The target was bacterial mannose-1-phosphate guanylyltransferase 1.

Target sequence: MKQKLVKYVEKPWGYEKWLAVTDHYALKEIFFKKGERCSFQYHNQKEEHIYILKGKLEVLEDDEHKELHTHIYGPGDIISNPPTFRHRNTALEDTTIIEVSTPHLDDVVRIEDDYNR

Starting minibinder sequence: QSLLFLPRIGVAVVAIYDEWAAANPGEDVSAEELARRAAERFDLSPEEREAARRIFEDMDEWYDRERRR

Predicted starting complex, target first:
């Protein structure tokens, strides 16, 4: 396995390395540059779990009552995003995460996007 | 039950792969060797080592599929 041979996806806030996609899961390593954030978004079917490897991530996210709260996560923390839960990740430092999800690769609804995508 | 694997296995897999790739640019490695390194570094049980090995195999299979596109 060679580093340059994983699927690399450039993003305005960092990048994703798509490491494995099977019928049962997708595994990604995701980098957020300090001060950048992803879109405010949710998924219709995708369930994802995020593991903080390095850095510090501020997350605006729904609770079980669909009310938004902001939480700060660091290395060793786990974030779960069930389907329909709105969320946005902001990197307070250069941040690397691992995402393990169901393999719904194109399932994103962007509510608000700094980059007008 | 879980379509998703344990957090510590995913962490081990990514950490070992990134470390190996940085030290050995352009070289090939087996899923078994990466799983052995993961188990040594993260003190994985035999069951956890096999789970890591399977993920490394899935990564290799995914790469092969993407090359054919």
């Amino acid at each position: 396995m060679k580093q340059k041979l994983v699927k690399y996806v450039e993003k305005p806030w960092g990048y994703e390395k798509w490491l494995a996609v099977t019928d049962h899961y997708a595994l990604k390593e995701i980098f957020f540059k300090k001060g950048e954030r992803c879109s405010f978004q949710y998924h219709n079917q995708k369930e994802e779990h995020i593991y903080i490897l390095k850095g510090k991530l501020e997350v605006l996210e729904d609770d079980e009552h669909k009310e938004l709260h902001t939480h700060i996560y660091g290395p060793g923390d786990i974030i779960s995003n069930p389907p329909t839960f709105r969320h946005r990740n902001t990197a307070l430092e250069d941040t690397t995460i691992i995402e393990v999800s169901t393999p719904h690769l194109d399932d994103v609804v962007r509510i608000e996007d700094d980059y007008n995508r | 039950q879980s379509l998703l694997f344990l957090p510590r296995i995913g962490v081990a897999v990514v950490a070992i792969y990134d470390e190996w790739a940085a030290a050995n640019p352009g070289e090939d490695v087996s899923a078994e060797e990466l799983a052995r390194r993961a188990a040594e570094r993260f003190d994985l049980s035999p069951e956890e080592r096999e789970a890591a090995r399977r993920i490394f195999e899935d990564m290799d299979e995914w790469y092969d599929r993407e090359r054919r596109r």

All structures and binding effects described here were predicted by computation, and none was measured.

The first candidate carried D60L, replacing an aspartate in the binder's third helix that rested against the target's Met1. It scored far below the starting design, which remained the incumbent. No reliable binding arrangement emerged for the variant, so its contacts could not be read. This position may prefer a polar side chain to a greasy one.

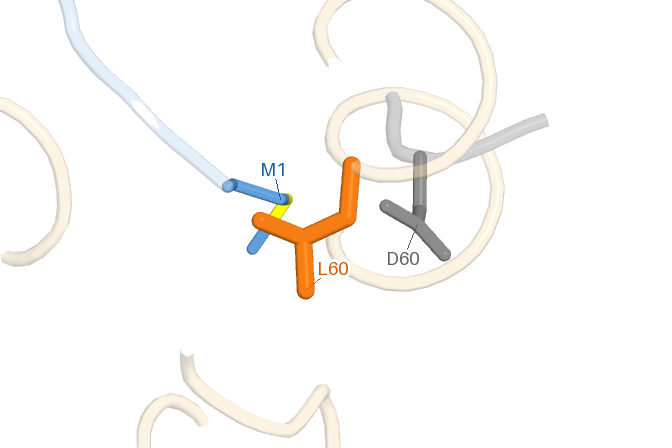
D60L laid onto the incumbent's pose near target Met1, with the old side chain in gray, the new one in orange and the target residue in blue. In every panel, a dashed line is a polar contact in that particular model; the text follows the consensus of the predictions, so the two can differ.

E27K reversed the charge of a binder loop residue that only grazed the target's Met1. The candidate scored about level with the incumbent and was not kept. The lysine brushed target Gln3, which also gained a contact with binder Trp20 and a backbone hydrogen bond with binder Asn24. These additions apparently counted for little.

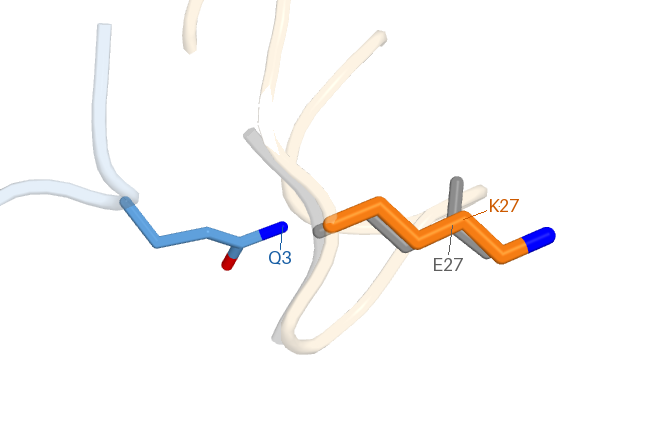
E27K near target Gln3, with the old binder laid onto the new pose.

In the third helix, R65V removed an arginine that hydrogen-bonded to the backbone of target Val21. This change was expected to hurt badly, and the variant could not be placed with confidence. Valine is short and has no side-chain hydrogen-bond donor, so losing that link was a plausible cause.

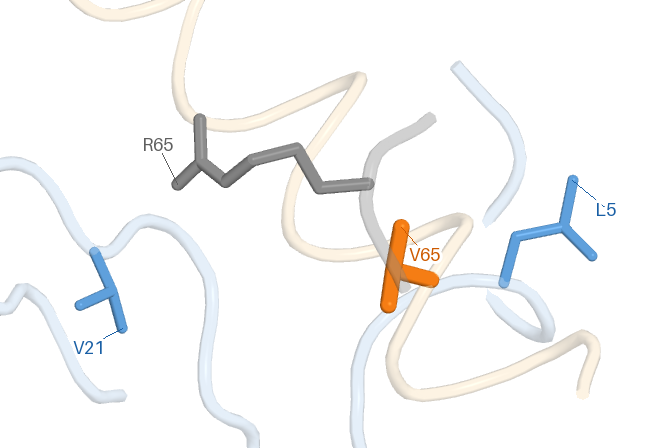
R65V overlaid on the incumbent's pose, beside target Leu5 and Val21.

Next came I55E, at a third-helix isoleucine in light contact with the target's Tyr25 and Leu27. It scored far below the incumbent, with no dependable model of the complex. Such faint contacts hardly explained the drop, though a charge may be costly in partly buried, hydrophobic surroundings.

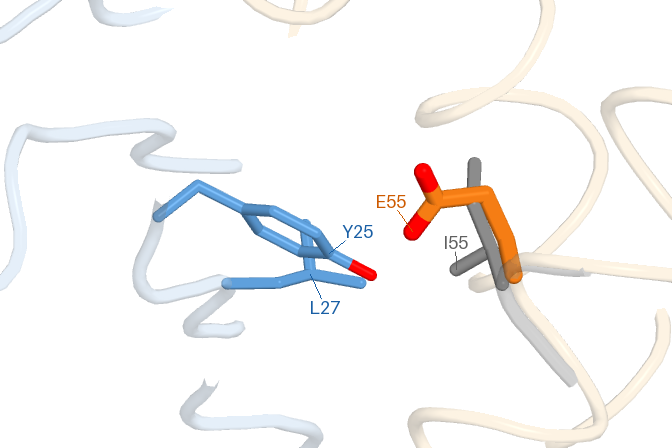
I55E overlaid on the incumbent's pose, beside target Tyr25 and Leu27.

A21K put a long, positive side chain in the first helix, where alanine had sat against target Gln3. The candidate scored far below the incumbent, and its placement was uncertain. The target has Lys2 and Lys4 on either side of that glutamine, so another lysine may have been repelled.

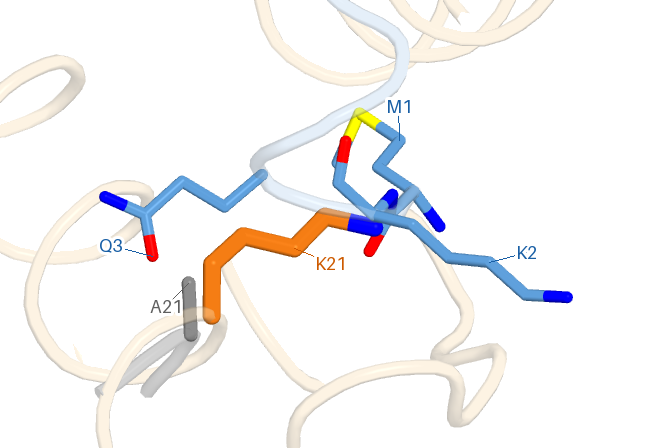
A21K overlaid on the incumbent's pose, beside target Met1, Lys2 and Gln3.

F56I and D58L arrived together in the third helix. Binder Phe56 had leaned on target Met1, while binder Asp58 lay against target Thr22 and Tyr25 and hydrogen-bonded to the tyrosine. The pair was expected to hurt severely and gave no trustworthy complex. Losing either the aromatic ring or the hydrogen bond could have mattered, and this candidate could not separate them.

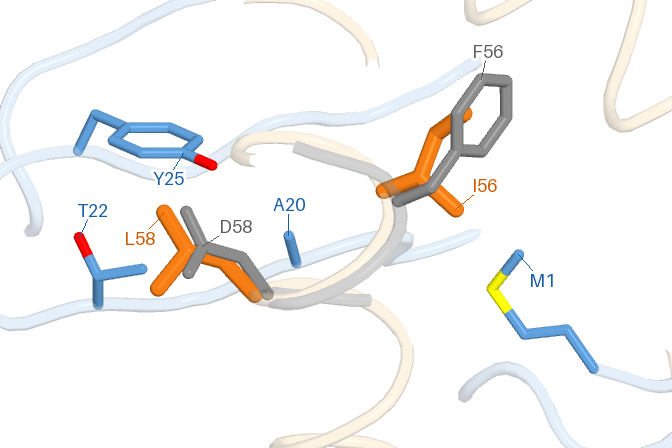
F56I and D58L overlaid on the incumbent's pose, beside target Met1, Ala20, Thr22 and Tyr25.

Y17A cut back a first-helix tyrosine that contacted the target's Met1 and Gln3 and hydrogen-bonded to the backbone of its Lys2 and Gln3. This candidate scored below the incumbent and had no well-defined pose. A methyl group probably could not replace the tyrosine's hold on the target's N-terminal segment.

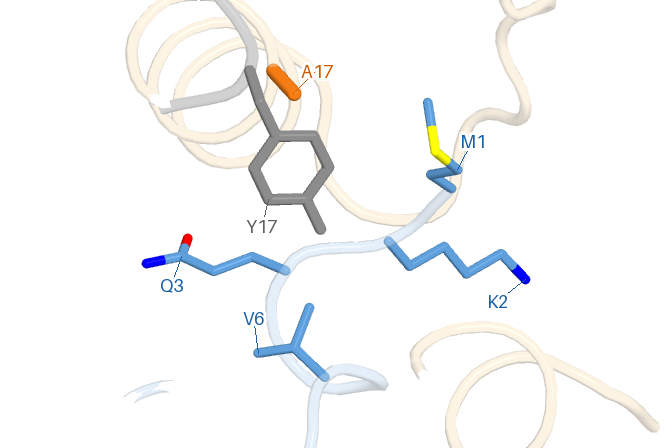
Y17A overlaid on the incumbent's pose, beside target Met1, Lys2, Gln3 and Val6.

A21E placed a negative charge at the first-helix alanine next to target Gln3. It scored above the incumbent and was carried forward. The glutamate just reached target Lys4, while binder Tyr17 lost its packing against target Met1 and Gln3. The contacts alone did not explain the gain, but the opposite results for lysine and glutamate suggested that this positive stretch of the target favored an acidic neighbor.

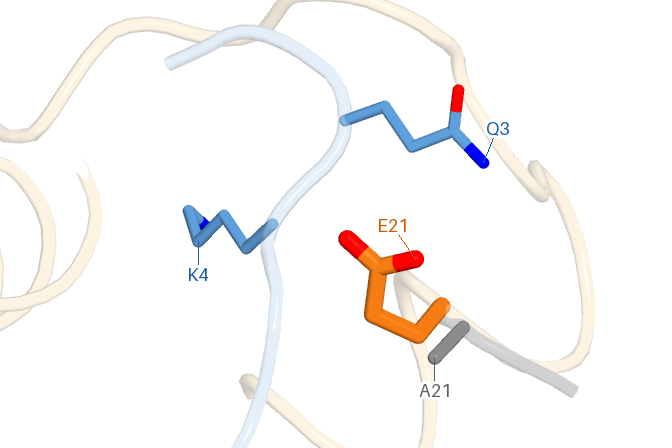
A21E with target Gln3 and Lys4.

On that new background, E27L was combined with D58Q. The binder's loop residue Glu27 had no consistent target partner, whereas its Asp58 still met target Thr22 and hydrogen-bonded to target Tyr25. The combination scored far below the incumbent and could not be positioned reliably. Disturbing the aspartate's contacts seemed the likelier cause, although neither change was tested alone.

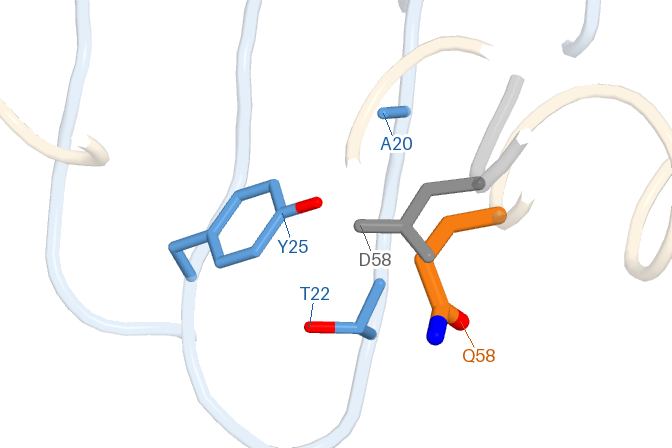
D58Q with target Ala20, Thr22 and Tyr25.

D58N swapped the same aspartate, beside target Thr22 and Tyr25, for its neutral amide counterpart. The change was expected to hurt greatly, and no convincing complex emerged. Asparagine has nearly the same size and can still form hydrogen bonds, so the carboxylate itself seemed important, perhaps as a stronger acceptor for the tyrosine's hydroxyl.

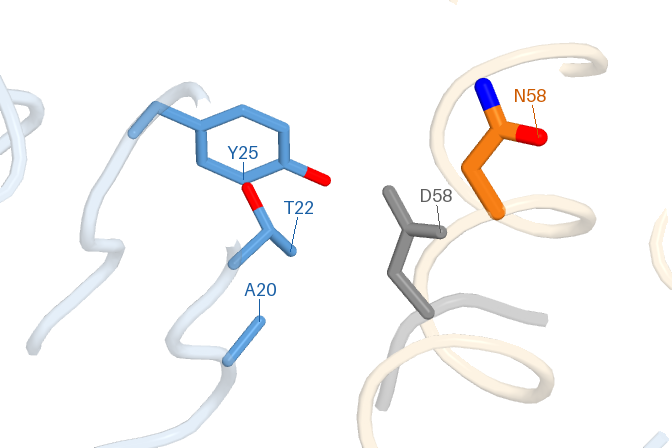
D58N with target Ala20, Thr22 and Tyr25.

F56I was then tried by itself. In this incumbent, binder Phe56 no longer made a persistent contact with the target. The candidate scored far below it, with its binding arrangement unresolved. Direct contacts offered no explanation. The ring may have supported the binder's own fold, or the beta-branched isoleucine may have sat poorly in the helix.

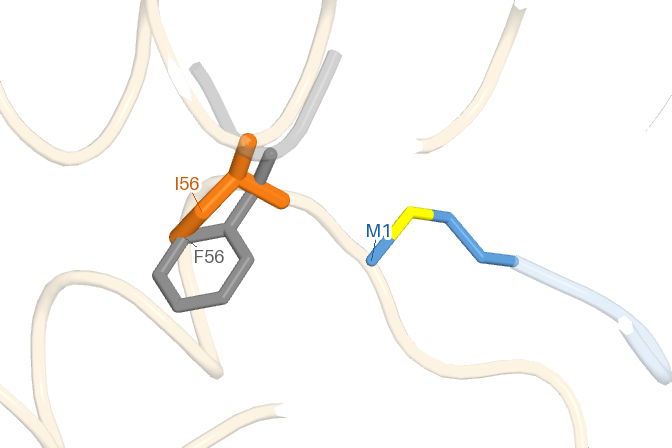
F56I overlaid on the incumbent's pose, beside target Met1.

Another candidate joined D58N, at the aspartate facing target Thr22 and Tyr25, with W62Y. Binder Trp62, a helical turn along, touched target Ala20 and Val21 and hydrogen-bonded to the backbone of target Trp18. Together they scored far below the incumbent and yielded no reliable pose. D58N had caused a large drop alone, so the result said little about the tyrosine.

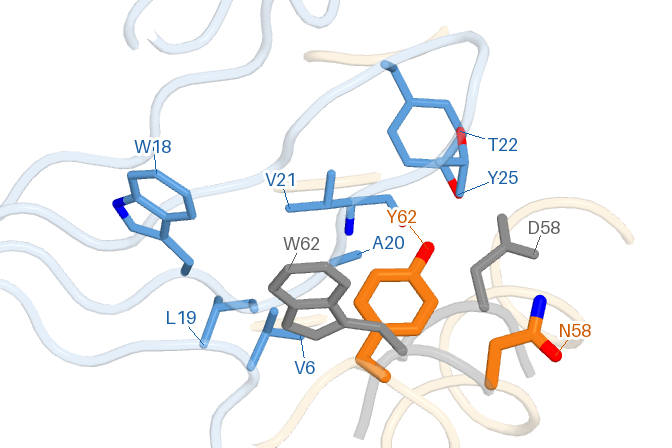
W62Y and D58N with target Val6, Trp18, Leu19, Ala20, Val21, Thr22 and Tyr25.

W62Y was also paired with F56Y, exchanging both the binder tryptophan beside target Trp18, Ala20 and Val21 and the phenylalanine that lacked a regular partner. This candidate scored far above the incumbent, and both changes were kept alongside A21E.

The binder shifted on the target. Its Tyr56 reached target Lys4, and its Tyr62 lay across target Val6, Trp18, Leu19, Ala20 and Val21 without the old hydrogen bond. Binder Asp60 gained a salt bridge to target Lys4, binder Glu66 met target Val6, and binder Pro7 traded target Ile78 for His49. Binder Val14 left target Ile98, and binder Asp18 moved away from the like-charged target Glu29. The tyrosines may have allowed a better overall fit while preserving aromatic bulk, but neither could be credited alone.

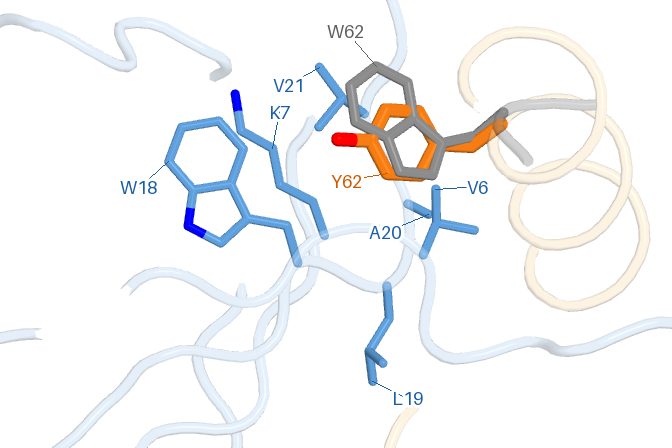
W62Y with target Val6, Lys7, Trp18, Leu19, Ala20 and Val21.

D58L was made on its own in the shifted design, where the aspartate retained its contacts with target Thr22 and Tyr25. It was expected to hurt heavily, and the binder's placement became uncertain. Leucine offers hydrophobic surface but no side-chain hydrogen bond, so the result fitted the idea that target Tyr25 needed a carboxylate partner.

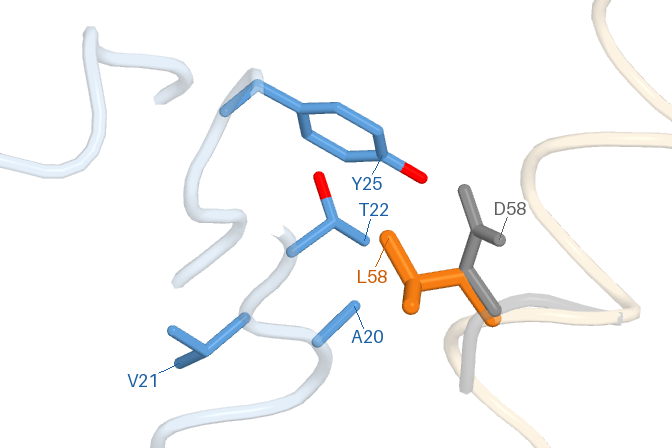
D58L overlaid on the incumbent's pose, beside target Ala20, Val21, Thr22 and Tyr25.

Y63F and E66R removed a hydroxyl and reversed a charge at third-helix positions that both touched target Val6. The candidate scored far below the incumbent. It adopted a different pose, in which binder Phe63 had no lasting contact and binder Arg66 lay against target Leu53. Arginine may have been unwelcome near the target's lysine-rich N-terminus, though the missing hydroxyl could also have contributed.

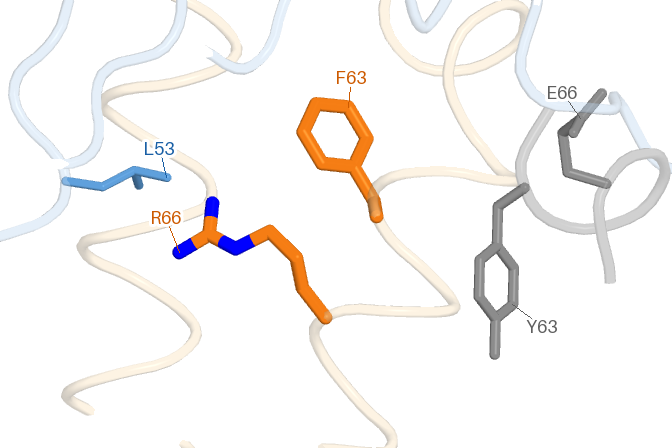
Y63F and E66R with target Leu53, the old binder laid onto the new pose.

Y17A returned in a setting where the first-helix tyrosine rested on target Lys4 and hydrogen-bonded to the backbone of target Lys2. Here it scored far below the incumbent. The alanine found no consistent partner, and the binder sat differently on the target. Both tests of this change suggested that the tyrosine helped hold the binder in place.

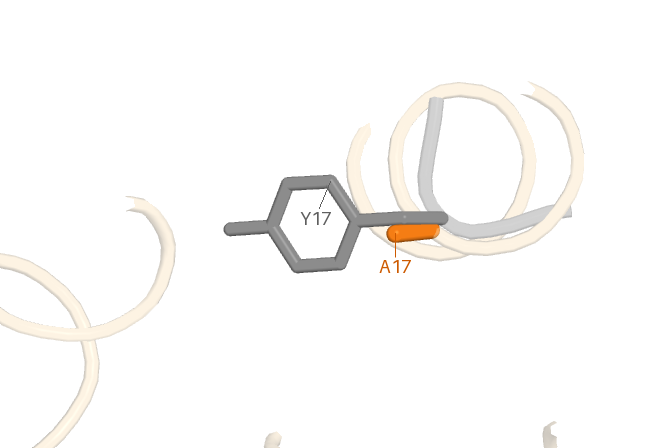
Y17A with the old binder laid onto the new pose and no target residue close enough to be drawn.

P7L replaced a first-helix proline that contacted the target's His49, Tyr51 and Val100. The change was expected to help, and this candidate became the incumbent. Leucine kept those partners and added target Ile50, Ile78, Ile98 and Glu99. Binder Leu3 also met target Glu47 and His49, and binder Val14 regained target Ile98. Meanwhile, binder Tyr17 lost its contact with target Lys4, as did binder Tyr62 and Tyr63 with target Val6. The larger side chain probably covered this largely hydrophobic strand surface better, and removing proline may also have steadied the helix.

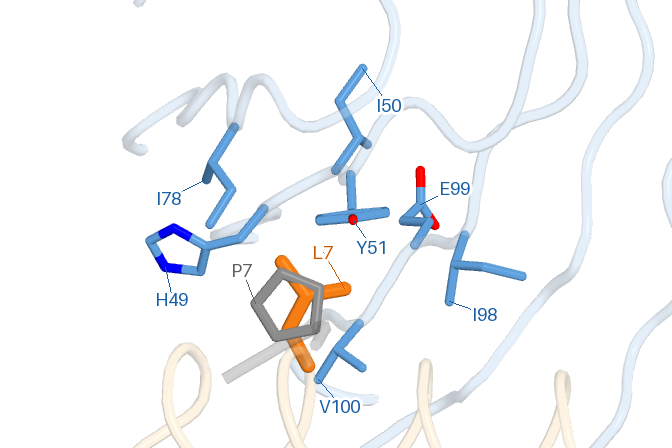
P7L with target His49, Ile50, Tyr51, Ile78, Ile98, Glu99 and Val100.

D60T altered the third-helix aspartate that now formed a salt bridge with target Lys4 and lay against target Leu5. It scored roughly even with the incumbent and was not adopted. Threonine lost the salt bridge and only skimmed target Leu5, so the charge pair seemed dispensable. A small polar residue may have sufficed where leucine had not, although those changes were made on different backgrounds.

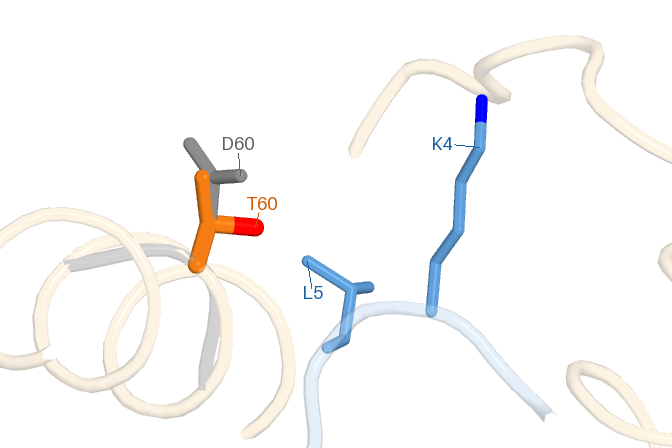
D60T with target Lys4 and Leu5.

The best design overall carried P7L, A21E, F56Y and W62Y. It scored far above the start, and its interface was predicted with confidence.

Final minibinder sequence: QSLLFLLRIGVAVVAIYDEWEAANPGEDVSAEELARRAAERFDLSPEEREAARRIYEDMDEYYDRERRR

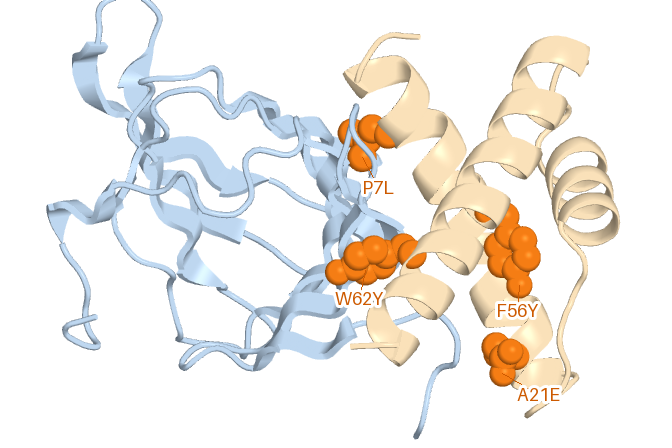
The whole final complex, with the target in pale blue, the binder in pale orange and the side chains changed by P7L, A21E, F56Y and W62Y as orange spheres.

The predictions favored a binder that laid hydrophobic first-helix residues across the target's strands around His49, Tyr51, Ile78, Ile98 and Val100. Leucine suited binder position 7 better than proline, with the binder's Leu3, Val11 and Val14 extending the patch. In the third helix, they favored aspartate at 58 for target Tyr25 and arginine at 65 for the backbone of target Val21. Tyrosines at 56 and 62 were favored as a pair, ending up against target Leu5 and the target strand from Trp18 to Val21, respectively. Near the target's positive N-terminus, the preferred binder residues were tyrosine at 17, glutamate at 21 and a small polar side chain at 60.

The changes predicted to be worth avoiding were neutralizing binder position 58, even with asparagine, trimming 17 to alanine, and placing lysine at 21, glutamate at 55, isoleucine at 56, leucine at 60 or valine at 65. Y63F with E66R was also disfavored. Positions 55 and 56 offered a broader caution, since changes there were expected to hurt even when the old residue hardly touched the target.